Scientist: This site on a bacterial ferredoxin is mostly loops, with nonpolar side chains, acidic groups and backbone oxygens close together. How can a helical minibinder cover the greasy parts while satisfying the polar ones? Here are the sequences.

Target: MAYVIAEPCIGTKDTACADACPVDCIHPKKGEDGNEEAVQLFIDPVECIDCGACVPVCPVSAIYAADDLPDKWAEFQEKNAAHFGR

Starting binder: SGEEEKILAKVEFFGRVMIAMAKKALNNPEFRERLKKDPRERFGKVLKKADPEVIEVVKKRFKKEEPEELLEYLIEEMLRAIDEELAKKQQ

Computed backbone of the complex, before any changes:
Amino acid sequence: MAYVIAEPCIGTKDTACADACPVDCIHPKKGEDGNEEAVQLFIDPVECIDCGACVPVCPVSAIYAADDLPDKWAEFQEKNAAHFGR
Amino acid sequence: SGEEEKILAKVEFFGRVMIAMAKKALNNPEFRERLKKDPRERFGKVLKKADPEVIEVVKKRFKKEEPEELLEYLIEEMLRAIDEELAKKQQ
């Protein structure tokens, strides 16, 4: 099971979560292709090791374990996976 | 000291990352396949993201002089551990 970046990230794209990720599975970061076009950052659910380090550093509390993702944001699980073609 | 406690906490987190990677590989065949296909890329990212002070402590603990030697050691140990656990499940 992986973590999911949900709606509160839209318009913020703070990179603290990507910096905290020990396996670097959160994209697109500043300086990467697609960062300016992306409305949010995304977590690759295949690469995520479920460590949770990204959760407390998010300034808008946008990140949830998939099992804890509020129903109103269920679509974001698929949006994160789809960004990486999963 | 306060500085030593900070370094030890970071070393502990590094250890938890290694354990989490192994657990993911045991439970997710796609992650396992990716790890086996290019283990140097994946472990390289983990080492690059780690604090240099942590890397020095870990190198000393495993008696490795260079980051490259540590990288190769961690890869070999993790892949061996994964294969051993998978073999137990097949028996």

Colleague: The structures, and every verdict on binding, come from computation rather than measurement. Each variant is built on the best design so far and compared with it.

Scientist: Do M21F in helix 1 and E30L in helix 2 together make the association less stable?

Colleague: Yes, it is predicted to be less stable. F21 still lies against target V23 and I49, and L30 against target V46, while binder F13 loses target P22. The added hydrophobicity finds no new partners.

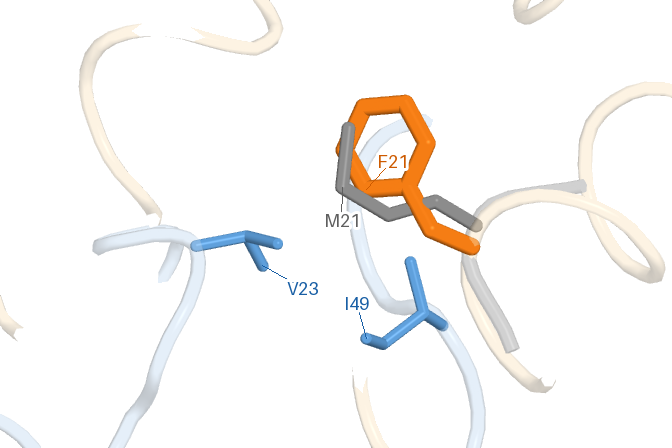
M21F beside target V23 and I49, with the old side chain gray, the new one orange and target residues blue. In every panel, a dashed line is a polar contact in that particular model; the text follows the consensus of the predictions, so the two can differ.

Scientist: With R34W in helix 2, would the complex be more or less stable?

Colleague: Much less stable, in the prediction. Arginine forms a salt bridge with target E47. Tryptophan rests on target V46 and E47 but cannot pair with the charge, and binder R42 loses its bridge to E47 too. Leaving that acid unpaired probably outweighs the new packing.

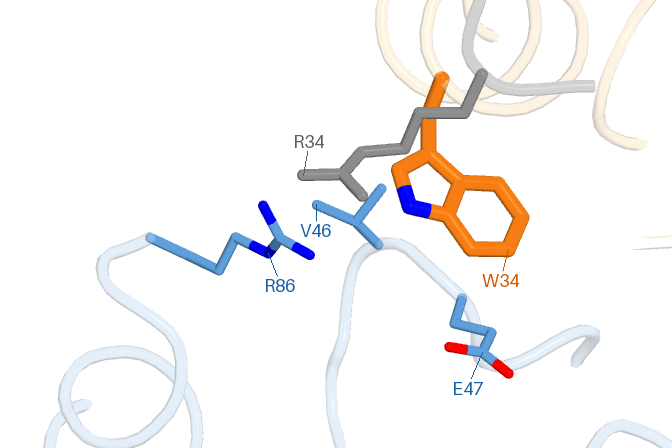
R34W with target V46, E47 and R86.

Scientist: Is A20L in helix 1 a gain, a loss or neutral?

Colleague: A predicted gain, making this the best design so far. Alanine touches target I49, while leucine also reaches C51, as binder F13 now does. The longer side chain seems to fill spare room on this nonpolar patch.

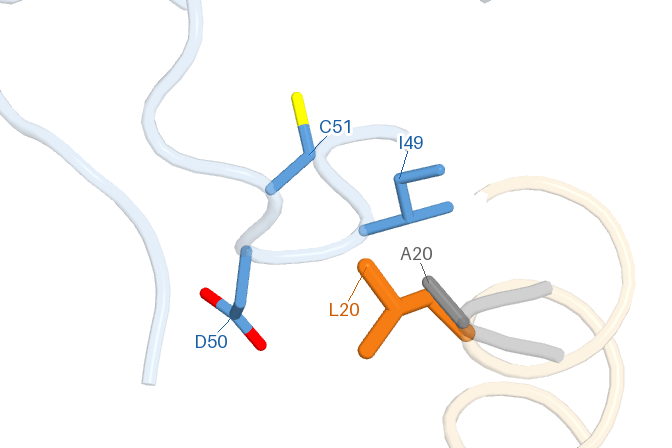
A20L with target I49, D50 and C51.

Scientist: Does F13L in helix 1, with R34K, destabilize the association?

Colleague: Yes, greatly, as modelled. Phenylalanine covers target P22, C51 and A53, whereas leucine makes no lasting contact. K34 loses the bridge to target E47 and stays near the like charge of target R86. Either substitution could be responsible.

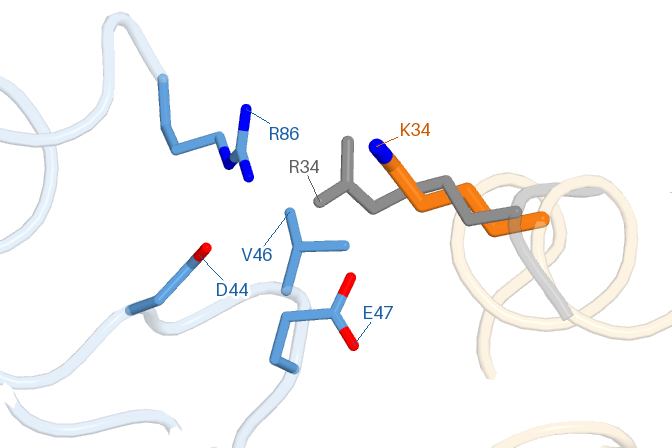
R34K with target D44, V46, E47 and R86.

Scientist: What would V46A, in the binder's helix 3, do to stability?

Colleague: The computed stability falls. The valine only grazes target P22 and V23, and alanine grazes just P22. So small a contact change hardly explains the result, though valine may also support the binder's own fold.

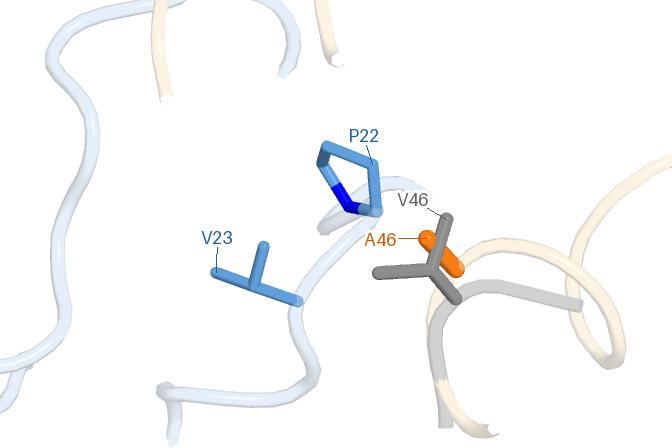
Binder V46A with target P22 and V23.

Scientist: How would you label K45L, also in helix 3?

Colleague: Neutral for predicted binding, so K45 stays. Lysine brushes target P22, V23 and D24, and leucine brushes P22 and D24. Neither seems to contribute much at this edge.

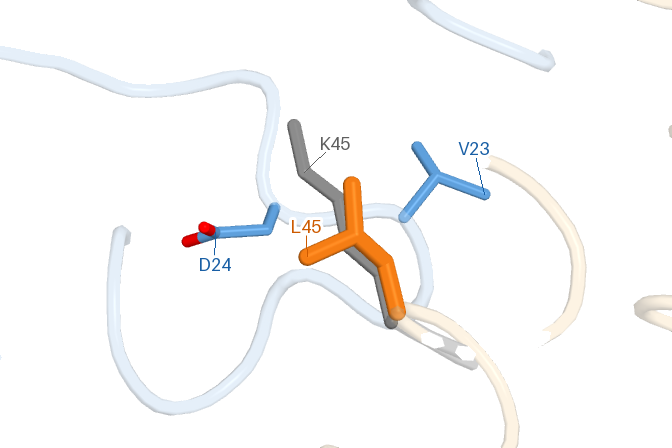
K45L with target V23 and D24.

Scientist: Do R42K and K49S, both in helix 3, make the association less stable?

Colleague: No, predicted stability is about the same, and neither is kept. K42 preserves the bridge to target E47. S49 gives up hydrogen bonds to the backbone of target A18, D19 and C21, but removes a positive charge near target K29. Those effects may offset each other.

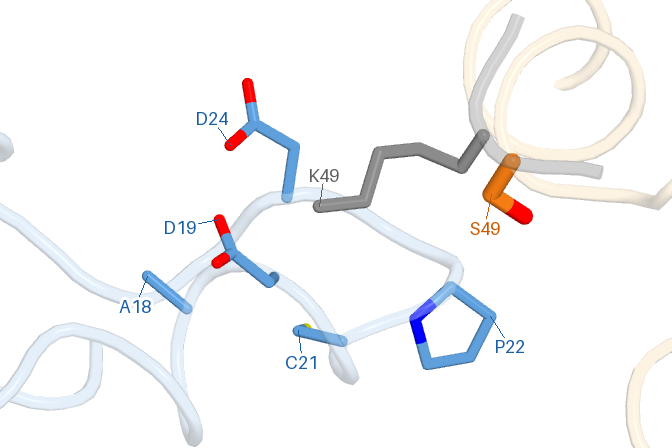
K49S with target A18, D19, C21, P22 and D24.

Scientist: Would K24D in helix 1 leave the complex more or less stable?

Colleague: Far less stable by prediction, with no reliable binding arrangement. Lysine donates hydrogen bonds to the backbone of target P45 and C48. Aspartate is shorter, cannot donate them, and would probably be repelled by those carbonyl oxygens.

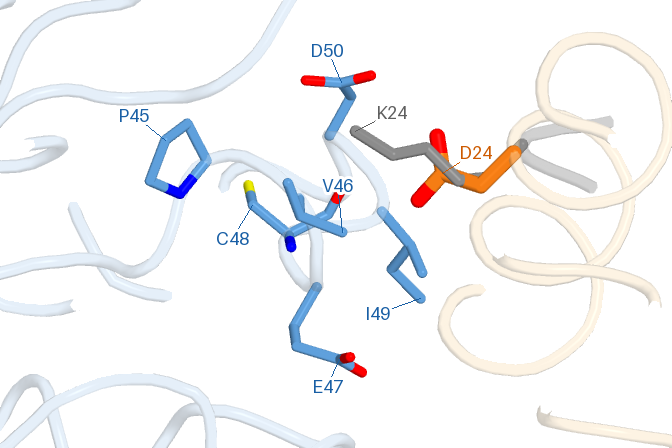
K24D laid onto the earlier design's pose, with target P45 through D50.

Scientist: And L20I: gain, loss or neutral?

Colleague: A large predicted loss. Isoleucine still meets target I49 and C51, but binder F13 loses C51 and binder K24 loses its hydrogen bond to target P45. Branching close to the helix backbone may displace these neighbors.

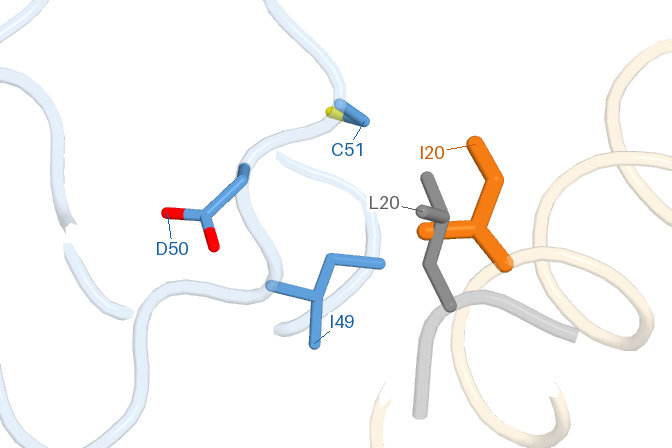
L20I with target I49, D50 and C51.

Scientist: Does K24R weaken the association?

Colleague: Yes, it is expected to. Arginine hydrogen-bonds to the backbone of target P45, V46 and C48, but lacks lysine's packing against V46 and C48. The loop apparently needs a fitting shape as well as a positive charge.

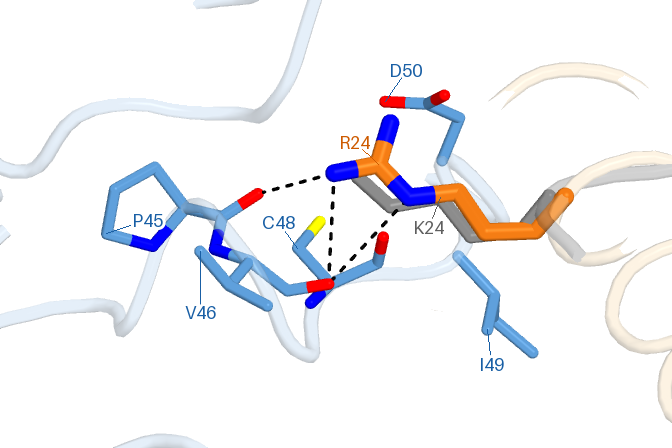
K24R with target P45, V46, C48, I49 and D50.

Scientist: With F31E in helix 2 and binder V46M, is the complex more or less stable?

Colleague: Less stable, as computed. Phenylalanine lies across target V46, E47 and I49, while glutamate hardly reaches the surface, and M46 only skims target P22. Binder R42 also loses its bridge to E47. An acid near E47 may be unfavorable, but the substitutions cannot be separated.

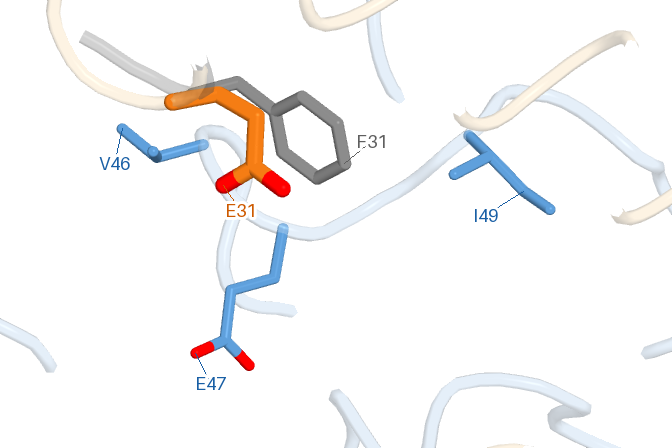
F31E with target V46, E47 and I49.

Scientist: Which label fits E30W with K45Y?

Colleague: A predicted loss. W30 keeps the contact with target V46. Y45 settles onto target P22, V23 and D24 and hydrogen-bonds to K29, but binder K49 loses its bonds to target A18 and C21. The ring may gain its contacts at a neighbor's expense.

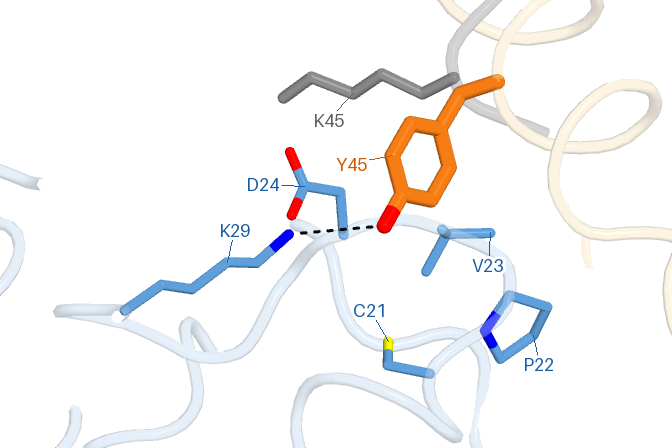
K45Y with target C21, P22, V23, D24 and K29.

Scientist: Does F31A, with E41R in helix 3, make the association less stable?

Colleague: No, it is predicted to become more stable, and both join L20 in the best design so far. A31 retains only target V46. Glutamate 41 has no lasting contact, whereas R41 bridges to target E47. Binder R42 adds packing on target V23 and E47 and a hydrogen bond to the E47 backbone. Removing the ring may make room for the arginines, though neither substitution can be credited alone.

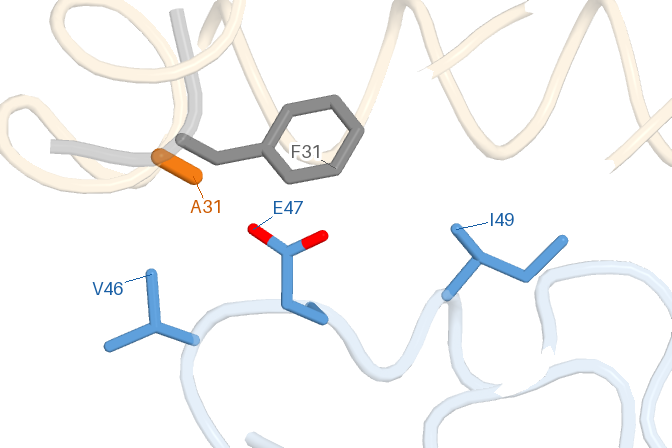
F31A with target V46, E47 and I49.

Scientist: Would V17T in helix 1, with R42I, raise or lower stability?

Colleague: Lower it, according to the prediction. Threonine keeps valine's contacts with target P22 and I49, but brings a hydroxyl to that nonpolar surface. I42 loses all of arginine's contacts, although binder K45 now bridges to target E47. Both substitutions could carry a cost.

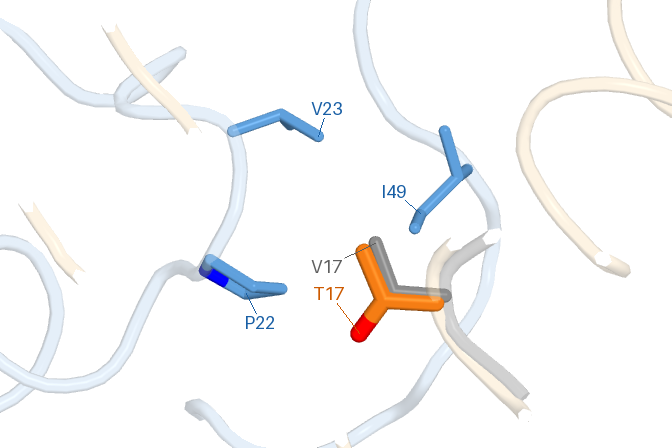
V17T with target P22, V23 and I49.

Scientist: Is K24E with R34H a gain, a loss or neutral?

Colleague: A large predicted loss, with no dependable placement on the target. Glutamate cannot replace lysine's hydrogen bonds to target P45 and C48, and mostly uncharged histidine is a poor partner for target E47. This echoes K24D, although R34H may contribute.

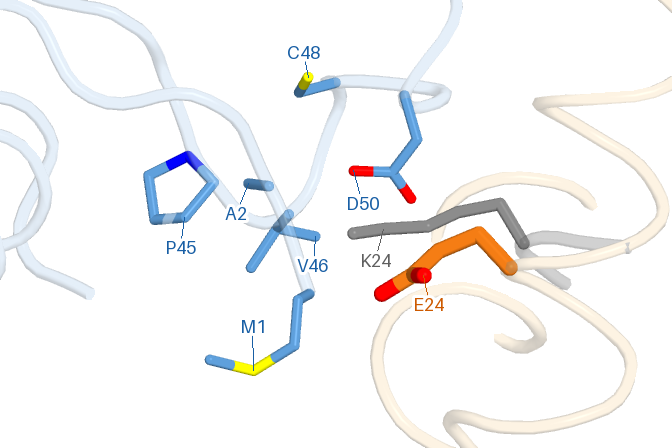
K24E laid onto the earlier design's pose, with target M1, A2, P45, V46, C48 and D50.

Scientist: Do M21L and R42F destabilize the association?

Colleague: Yes, sharply, in the model. Leucine keeps target I49 but loses V23. F42 rests on target E47 without arginine's salt bridge or hydrogen bond, and also loses V23, as does binder V46. Binder K45 picks up E47 and the V23 backbone, apparently without making up the difference.

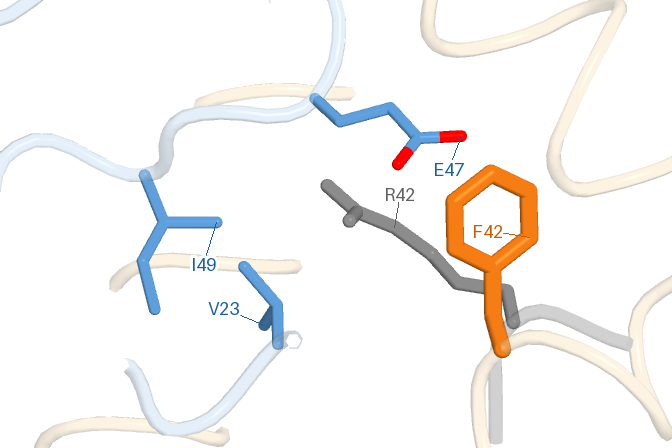
R42F with target V23, E47 and I49.

Scientist: With R34K and R42K together, would the complex be more or less stable?

Colleague: Less stable, as predicted. Both lysines still bridge to target E47, and K42 keeps the backbone hydrogen bond, so the contacts explain little. Arginine's broad, flat charged group may fit better, though R42K was tolerated earlier alongside K49S.

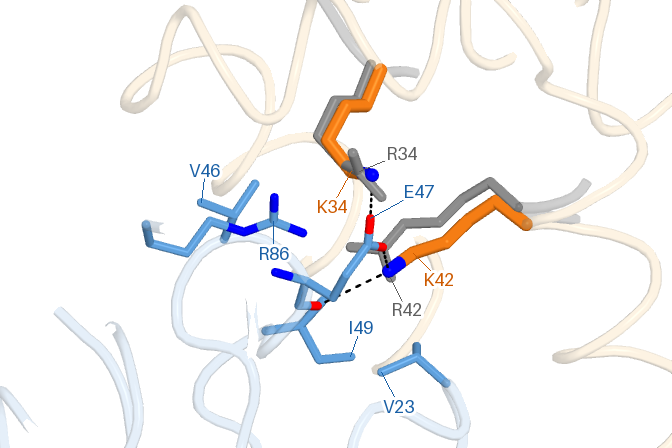
R34K and R42K with target V23, V46, E47, I49 and R86.

Scientist: Which design is best overall, and what does this target want?

Colleague: The best carries A20L, F31A and E41R. Its interface is modelled with confidence, and its predicted binding is far better than the starting design's.

Final binder: SGEEEKILAKVEFFGRVMILMAKKALNNPEARERLKKDPRRRFGKVLKKADPEVIEVVKKRFKKEEPEELLEYLIEEMLRAIDEELAKKQQ

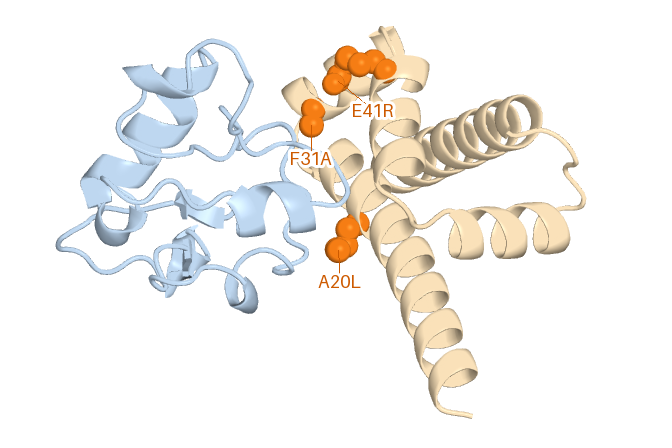
The final complex, with the target pale blue, the binder pale orange and side chains that differ from the start as orange spheres.

Colleague: The predictions favor a nonpolar face on helix 1, with F13, V17, L20 and M21 covering target P22, V23, I49 and C51. Shape matters at 20, where leucine beats both alanine and isoleucine. They favor lysine at 24 for the backbone of target P45 and C48, arginines at 34, 41 and 42 around target E47, with alanine at 31 alongside, and valine at binder position 46. Positions 45 and 49 appear more tolerant.

They disfavor acids at 24, replacing the arginines around E47 with uncharged residues, and adding aromatic bulk that disturbs neighboring contacts. The evidence is firmest at binder positions 20, 24, 34 and 46, where single substitutions isolate the effect.